The surface this binder covers on its target, the bacterial ribosomal RNA large subunit methyltransferase H, is made of helices and neighboring loops, with aromatic and aliphatic side chains lying among charged ones. The binder is a helical miniprotein of 63 residues. All structures and binding effects described here come from computer models, not from measurements.

Target sequence: MFQFQVIAVSKPTGPWRELLELYHERLIHLARFQFTAIQPEKMGANVNRAQVIEREGERIIKALPKECVIIACDEQGKAYDSSQFVERLEHWSIQQTEPIVFVIGGPFGLSPAVTQVATSRLALAAWTLPHDLAVTVLLEQLYRACTIVTGKVYHY

Starting binder: MPELEALVKELKDYDAAREFYEEIKDSIERGRRSGNPAIQELAQFIYDLALGWLLDELKRRQQ

Backbone model:
């Protein structure tokens, strides 16, 4: 059984919160799953885009477990089909107690501090997805991987 | 995307439906124009996700 954590700079509302709840319910029956929302930093009189990225990165790093595999989600990473993704998840899952932590940044992306500590980079699409959509796509890919591992035939 | 536009128009008093559609429509269009089947499948997933949510929301509001 996999142990996943998703740390996302997101405050999901409306449809995105409903989709998150749907996938959370699906995933907790197949894996040890946790979702952690990091409050987005707002641009303002004293906070520019670069500072937003840096502050969000610091919050992500503080939220990381002490012992984990860190996967940074960004379009410059490697893309996998579902069977390749299962193979990668099994490779990253060296210890049953060590979580695989997927990190999704806010609208401005991930700081260098986060990408420097990541074990690997994962691309969810050939382009940058809007961050709430990126969260939902990641959760679907994790769900598909879990259904393959448990031997269930994936049905939409 | 006539089907999704129609549903969003039926939900005109729910700003979140329009915002949700506006966030995802470019990703669907870009994926559909791709010559890569895997990317077209991603676009189809996003389309089905939006269609399902919009239909469910419309049903809830018609009660």
């Amino acid at each position: 059984m996999f142990q996943f954590q998703v740390i996302a700079v997101s405050k999901p509302t409306g449809p995105w919160r409903e989709l998150l709840e749907l996938y959370h319910e699906r995933l907790i029956h197949l894996a040890r799953f946790q979702f952690t929302a990091i409050q987005p930093e707002k641009m303002g009189a004293n906070v520019n885009r670069a500072q937003v990225i840096e502050r969000e990165g610091e919050r992500i790093i503080k939220a990381l477990p002490k012992e984990c595999v860190i996967i940074a989600c960004d379009e410059q990473g490697k893309a996998y089909d579902s069977s390749q993704f299962v193979e990668r998840l099994e490779h990253w899952s060296i210890q049953q107690t060590e979580p695989i932590v997927f990190v999704i940044g806010g609208p401005f992306g991930l700081s260098p501090a986060v990408t420097q500590v990541a074990t690997s980079r994962l691309a969810l699409a050939a382009w940058t997805l809007p961050h709430d959509l990126a969260v939902t796509v990641l959760l679907e890919q994790l769900y598909r991987a879990c259904t393959i591992v448990t031997g269930k035939v994936y049905h939409y | 995307m006539p089907e999704l536009e129609a549903l969003v128009k039926e939900l005109k008093d729910y700003d979140a439906a329009r915002e949700f559609y506006e966030e995802i429509k470019d990703s669907i269009e870009r994926g559909r124009r791709s010559g890569n089947p895997a990317i077209q499948e991603l676009a189809q997933f996003i389309y089905d996700l939006a269609l399902g949510w919009l239909l469910d929301e419309l049903k809830r509001r018609q009660q």

Every mutation is in the binder. Each variant is built on, and compared with, the working design, meaning the best one so far.

Does the E23R variant lose affinity for the target? Yes, it is predicted to. In helix 2, E23 rests against the target's W16 and hydrogen-bonds to it, despite lying near the like-charged D132. Arginine keeps the packing and forms a salt bridge with D132, but gives up the hydrogen bond. That bond may be worth more than the improved charge pairing.

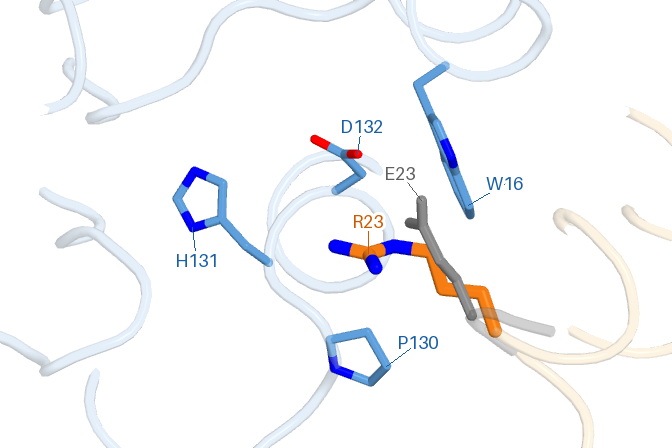
E23R beside the target's W16 and D132, with the old side chain in gray, the new one in orange and target residues in blue. In every panel, a dashed line is a polar contact in that particular model; the text goes by what most predictions agree on, which may be fewer bonds.

How does A38M/L51R fare against the working design? It fares better in the prediction, and both mutations are carried forward. A38, in helix 3, has no lasting contact with the target, whereas the longer methionine reaches the target loop of A79, Y80 and D81. Position 51 stays off the interface, and the binder's E41 gains a salt bridge to the target's R144. The added loop contact is a plausible cause, though the mutations are not tested separately.

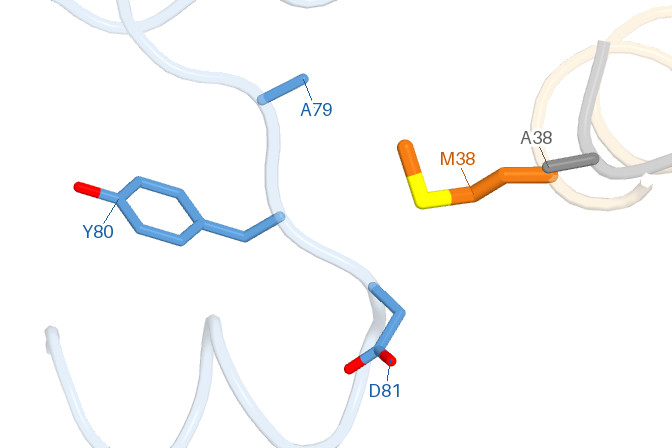
A38M with the target's A79, Y80 and D81.

Suppose R30Y/F45Y were present. Would the binder be a poorer one? Yes, it is expected to be far poorer. Tyrosine at 30 lies against the target's W127, as arginine does. At 45, the added hydroxyl hydrogen-bonds to the target's Y23, and the ring keeps E140 but leaves V137. The binder shifts, so that its S27 loses a hydrogen bond to W127 and its M38 slips off A79 and Y80. The new polar contact apparently cannot repay those losses.

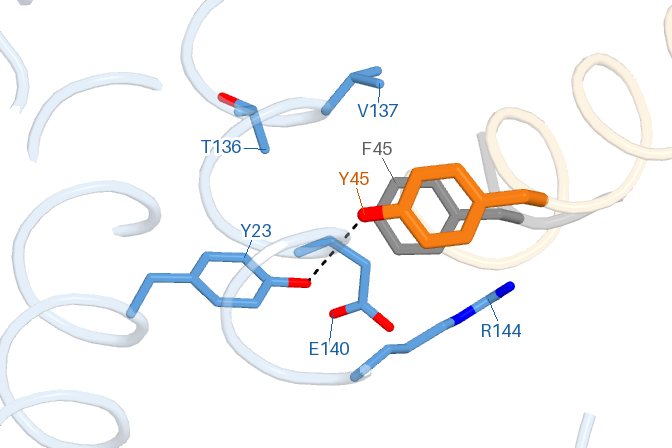
F45Y among the target's Y23, V137 and E140.

If P2A/M38Q went into the binder, would the complex be more or less stable? Less stable, by the prediction. Position 2, in helix 1, is off the interface with either residue. Glutamine at 38 keeps the target's D81 but loses A79 and Y80. It is about as long as methionine, so its polar tip may suit those nonpolar surfaces less well.

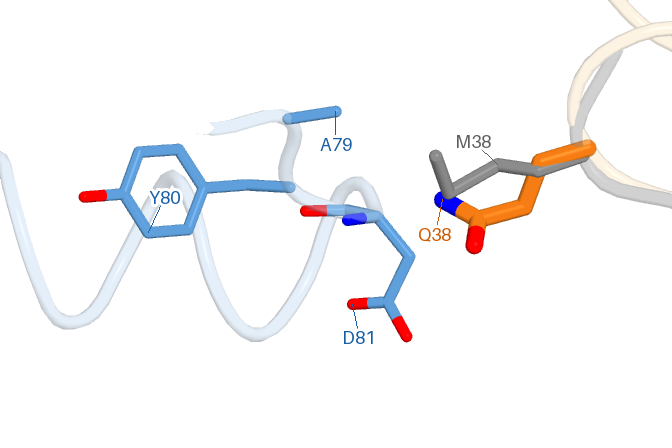
M38Q next to the target's A79, Y80 and D81.

Is R30K/I46K expected to enhance or reduce affinity? It is expected to reduce it sharply. In the working design, R30 lies on the target's W127 and I46 on its L133, while the variant has no reliably modelled position on the target. Forcing a charged lysine against a leucine is the likelier problem, since R30K retains the positive charge already there.

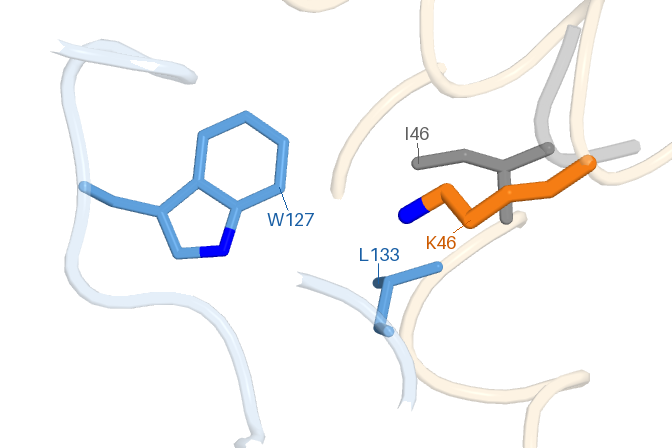
I46K with the target's W127 and L133.

Does M38A/F45L cost the binder affinity? Yes, a loss is predicted. Alanine at 38 gives up the target's A79, Y80 and D81. Leucine at 45 keeps E140 but trades V137 for the polar Q141 and R144, while the binder's I46 picks up V137. Both mutations remove hydrophobic bulk, and either could be responsible.

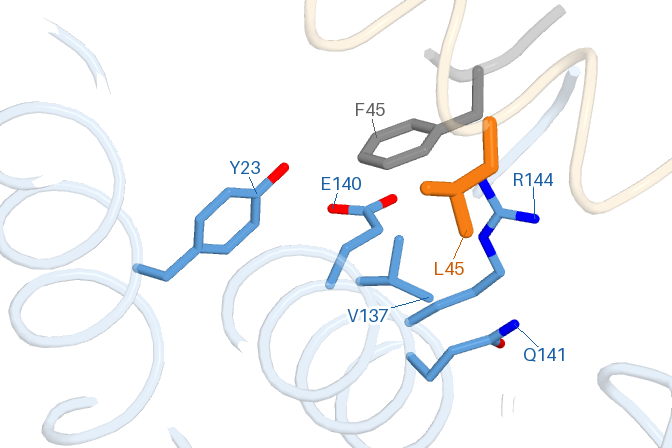
F45L near the target's V137, E140, Q141 and R144.

How does F20K/E23L compare with the working design? It is predicted to fare much worse. F20 normally sits against the target's P15, W16 and L19, and E23 hydrogen-bonds to W16. With both replaced, the model finds no dependable binding arrangement. Lysine brings charge to a nonpolar patch and leucine's side chain cannot hydrogen-bond, so both probably undermine the hold around W16.

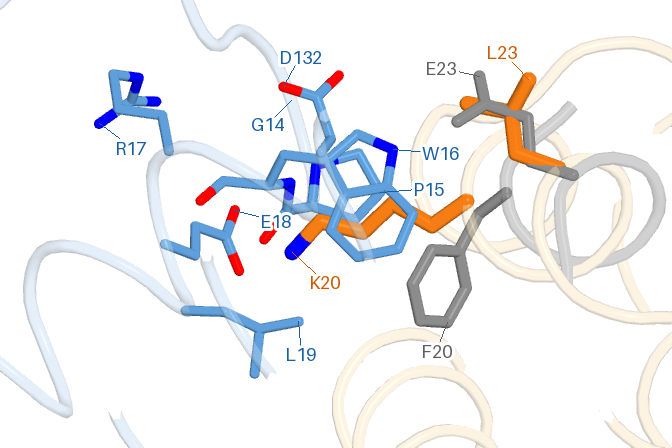
F20K/E23L laid onto the earlier design's pose, near the target's P15, W16, L19 and D132.

Would Y14S make this a poorer binder? No, the prediction is for a better one, and the mutation joins the working design. Position 14 lies in a binder loop, where neither tyrosine nor serine makes lasting contact with the target. The only interface change is that the binder's M38 loses the target's A79, so the contacts do not explain the gain.

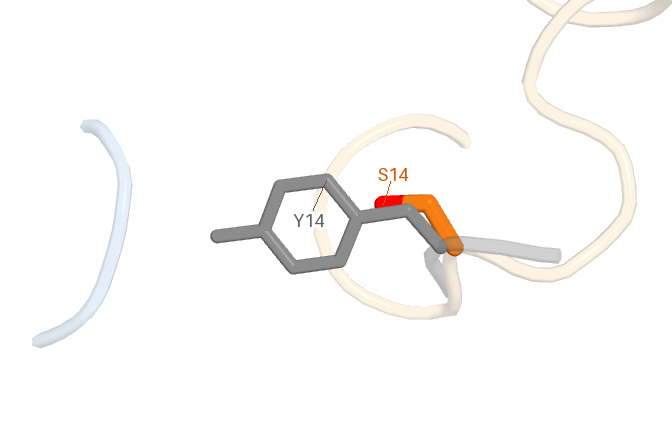
Y14S, with no target residue close enough to be drawn.

With E22R in the binder, would the complex be more or less stable? About equally stable, as computed, so the mutation is not kept. Neither side chain at this helix 2 position engages the target, which probably explains why reversing the charge matters so little.

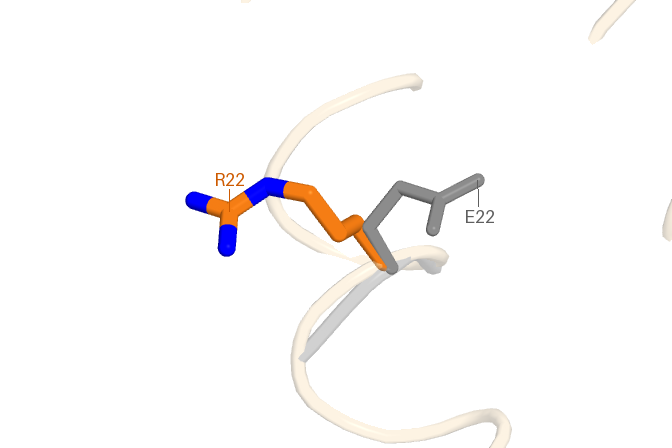
E22R, with no target residue near enough to show.

Should F20W/D48F enhance or reduce affinity? A large reduction is expected. Tryptophan at 20 meets the same target residues as phenylalanine, P15, W16 and L19, but the binder's E23 stops packing against W16. Position 48, in helix 3, remains off the interface. The larger ring may crowd this site, or swapping a charge for a hydrophobic group at 48 may harm the binder itself.

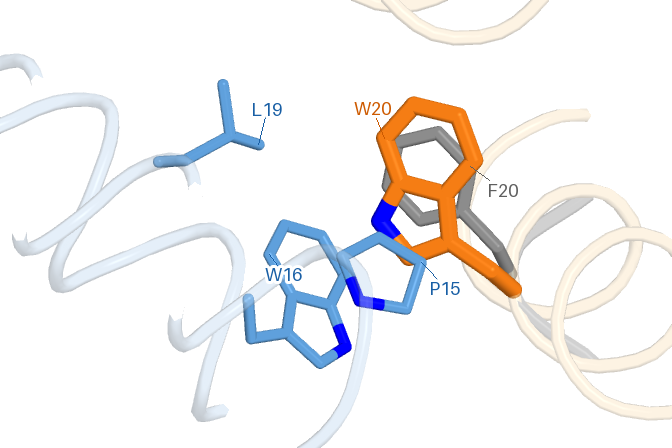
F20W against the target's P15, W16 and L19.

Does the R30A/F45Y variant lose affinity? Yes, the predicted loss is large. The binder settles in a different orientation, with position 30 moving from the target's W127 to P130, and position 45 from V137 and E140 to L19 and L22. Both variants containing F45Y displace the binder, which casts suspicion on the hydroxyl, but both also remove R30.

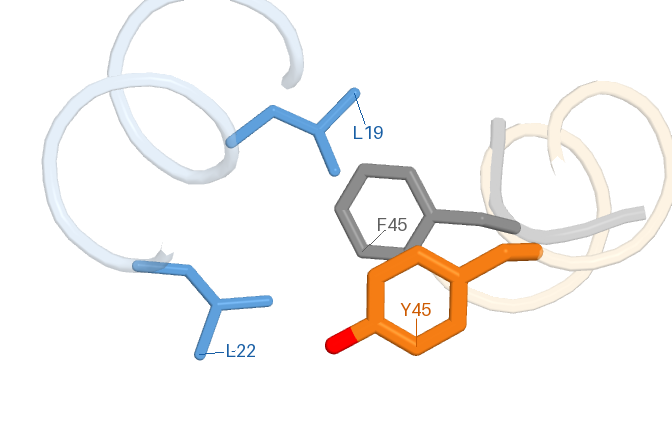
F45Y with the target's L19 and L22, the old binder laid onto the new pose.

How does A16V fare beside the working design? About equally in the prediction, and it is set aside. The binder's A16, in helix 2, only grazes the target's P15, and valine makes fuller contact. That extra nonpolar surface seems to add little.

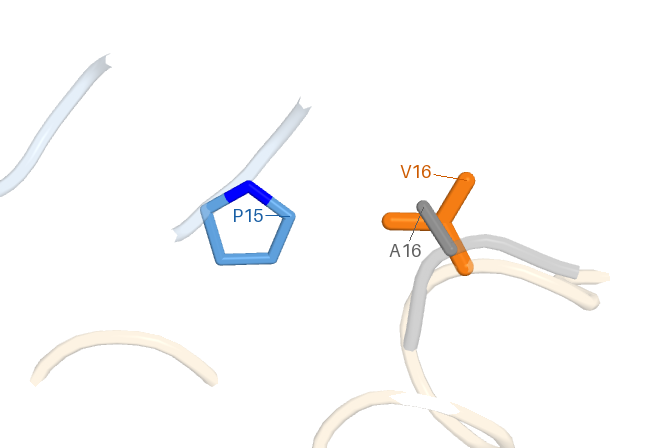
A16V beside the target's P15.

Suppose the binder carried R30K/F45M. Would it bind more poorly? Yes, it is predicted to. Lysine still lies on the target's W127, methionine keeps V137 and E140 while adding R144, and the binder's A16 closes on P15. Lost contacts therefore do not explain the result. Possibly the flat guanidinium of arginine and the rigid ring of phenylalanine fit better than these flexible replacements.

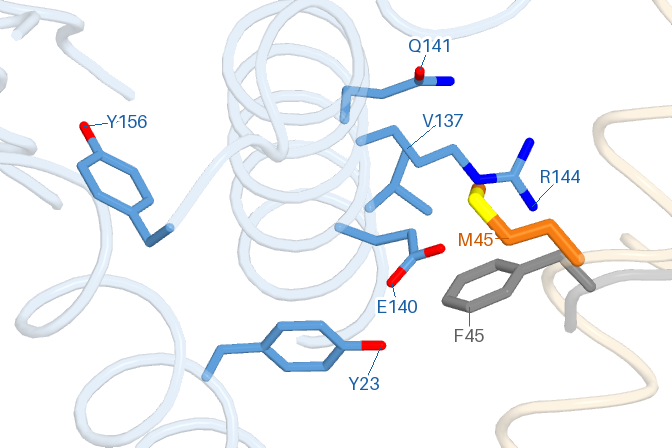
F45M with the target's V137, E140 and R144.

Would A16M leave the complex more or less stable? Computed stability is about the same, and alanine stays. Methionine reaches the target's G14 as well as P15, which alanine scarcely meets. As with valine, more contact here brings no clear benefit, suggesting a peripheral site.

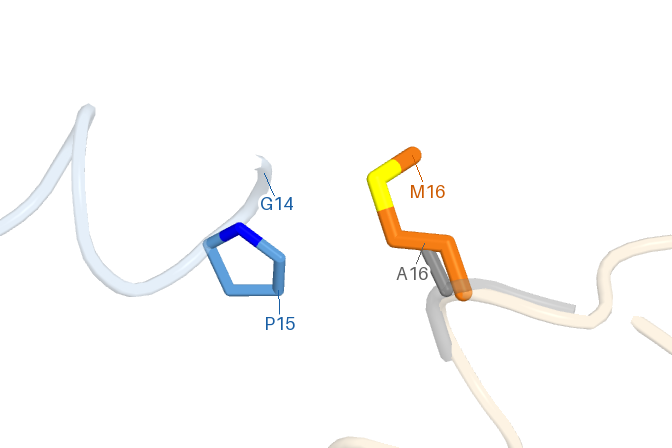
A16M by the target's G14 and P15.

Is R30L/L42A expected to be affinity-enhancing or affinity-reducing? Strongly reducing. Leucine at 30 only brushes the target's W127, on which arginine rests. Alanine at 42, in helix 3, loses the target's A125 and V137 and just skims W127. The binder's A16, M38 and I39 gain contact with P15, A79 and A126 respectively, but this evidently does not offset shortening both side chains.

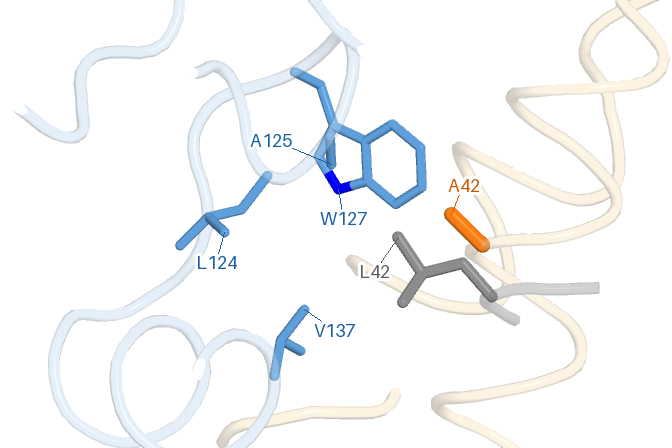
L42A among the target's A125, W127 and V137.

Is affinity lost with I24V/I39N? No, a gain is predicted, and both mutations are carried forward. The smaller valine keeps the target's W16 and L133, and asparagine at 39 lies against W127 as isoleucine does. The binder's L42 now reaches W127 too. The changes may let the helices settle more snugly around that ring, though neither can be credited alone.

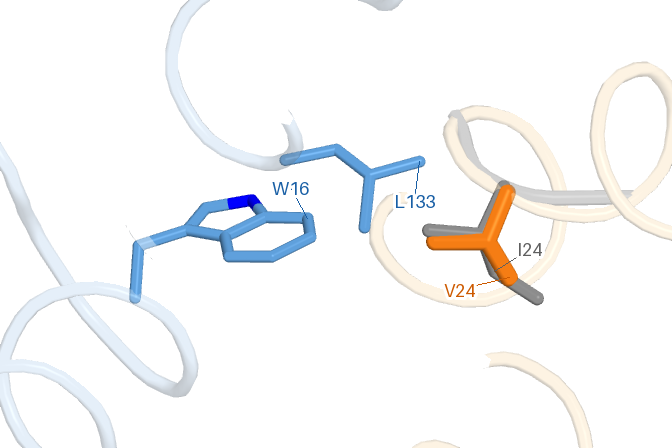
I24V with the target's W16 and L133.

Briefly, how does L42M/I46F fare? Far worse than the working design, according to the model. Methionine at 42 holds the target's A125 but loses W127 and V137. Phenylalanine at 46 adds L129 and V137 to its L133 contact, while the binder's V24 loses L133. The bulky ring may displace its neighbors in a space already well filled.

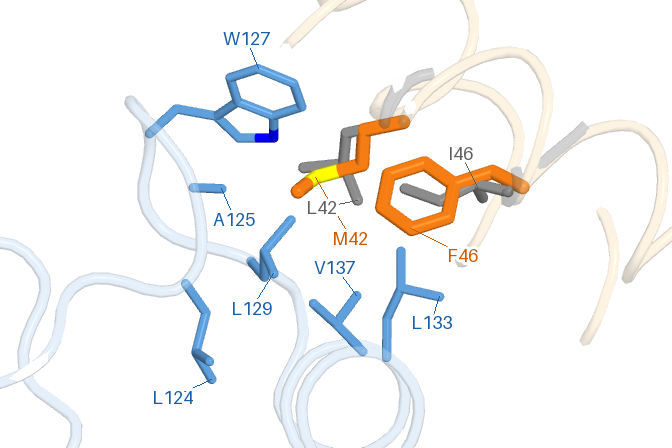
L42M/I46F among the target's A125, W127, L129, L133 and V137.

If R33A/N39E were present, would the binder be poorer? No, it is predicted to be about as good, and the working design stands. Position 33, in helix 2, is off the interface either way. Glutamate at 39 lies on the target's W127 just as asparagine does, so this spot appears to tolerate charge.

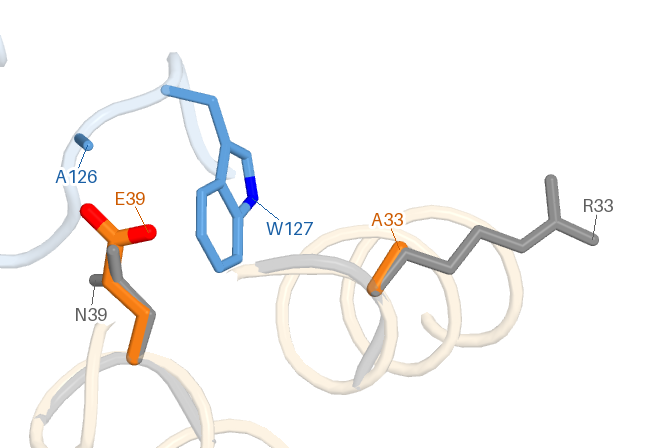
N39E and R33A, with the target's A126 and W127.

The best design overall carries Y14S/I24V/A38M/I39N/L51R. It is predicted to bind far better than the starting binder, with a confidently modelled interface.

Final binder: MPELEALVKELKDSDAAREFYEEVKDSIERGRRSGNPMNQELAQFIYDLARGWLLDELKRRQQ

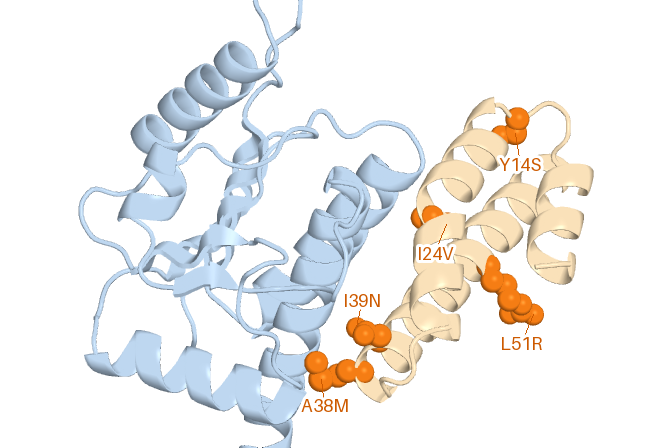
The whole final complex, with the target in pale blue, the binder in pale orange and side chains that differ from the start as orange spheres.

For this target, the predictions favor a closely fitted nonpolar center: the binder's F20 on the target's P15, W16 and L19, V24 on W16 and L133, L42 on A125, W127 and V137, F45 on V137 and E140, and I46 on L133. Around it, they favor a hydrogen-bonding glutamate at 23 for W16, arginine at 30 for W127, and methionine at 38 reaching Y80 and D81. Position 39 accepts polar side chains, and serine is preferred to tyrosine at 14. The binder's S27 hydrogen bond to W127, L49 on L19 and T136, W53 on P15 and E18, and R60 salt bridge to E18 complete the modelled interface, but are never varied.

The predictions argue against lysine at 20 or 46, larger side chains at those positions, replacing L42, F45 or R30, and trading the hydrogen bond at 23 for a salt bridge. Most of these warnings rest on paired mutations, so the blame at any one position is uncertain. Extra bulk at 16 or a charge reversal at 22 is expected to gain little.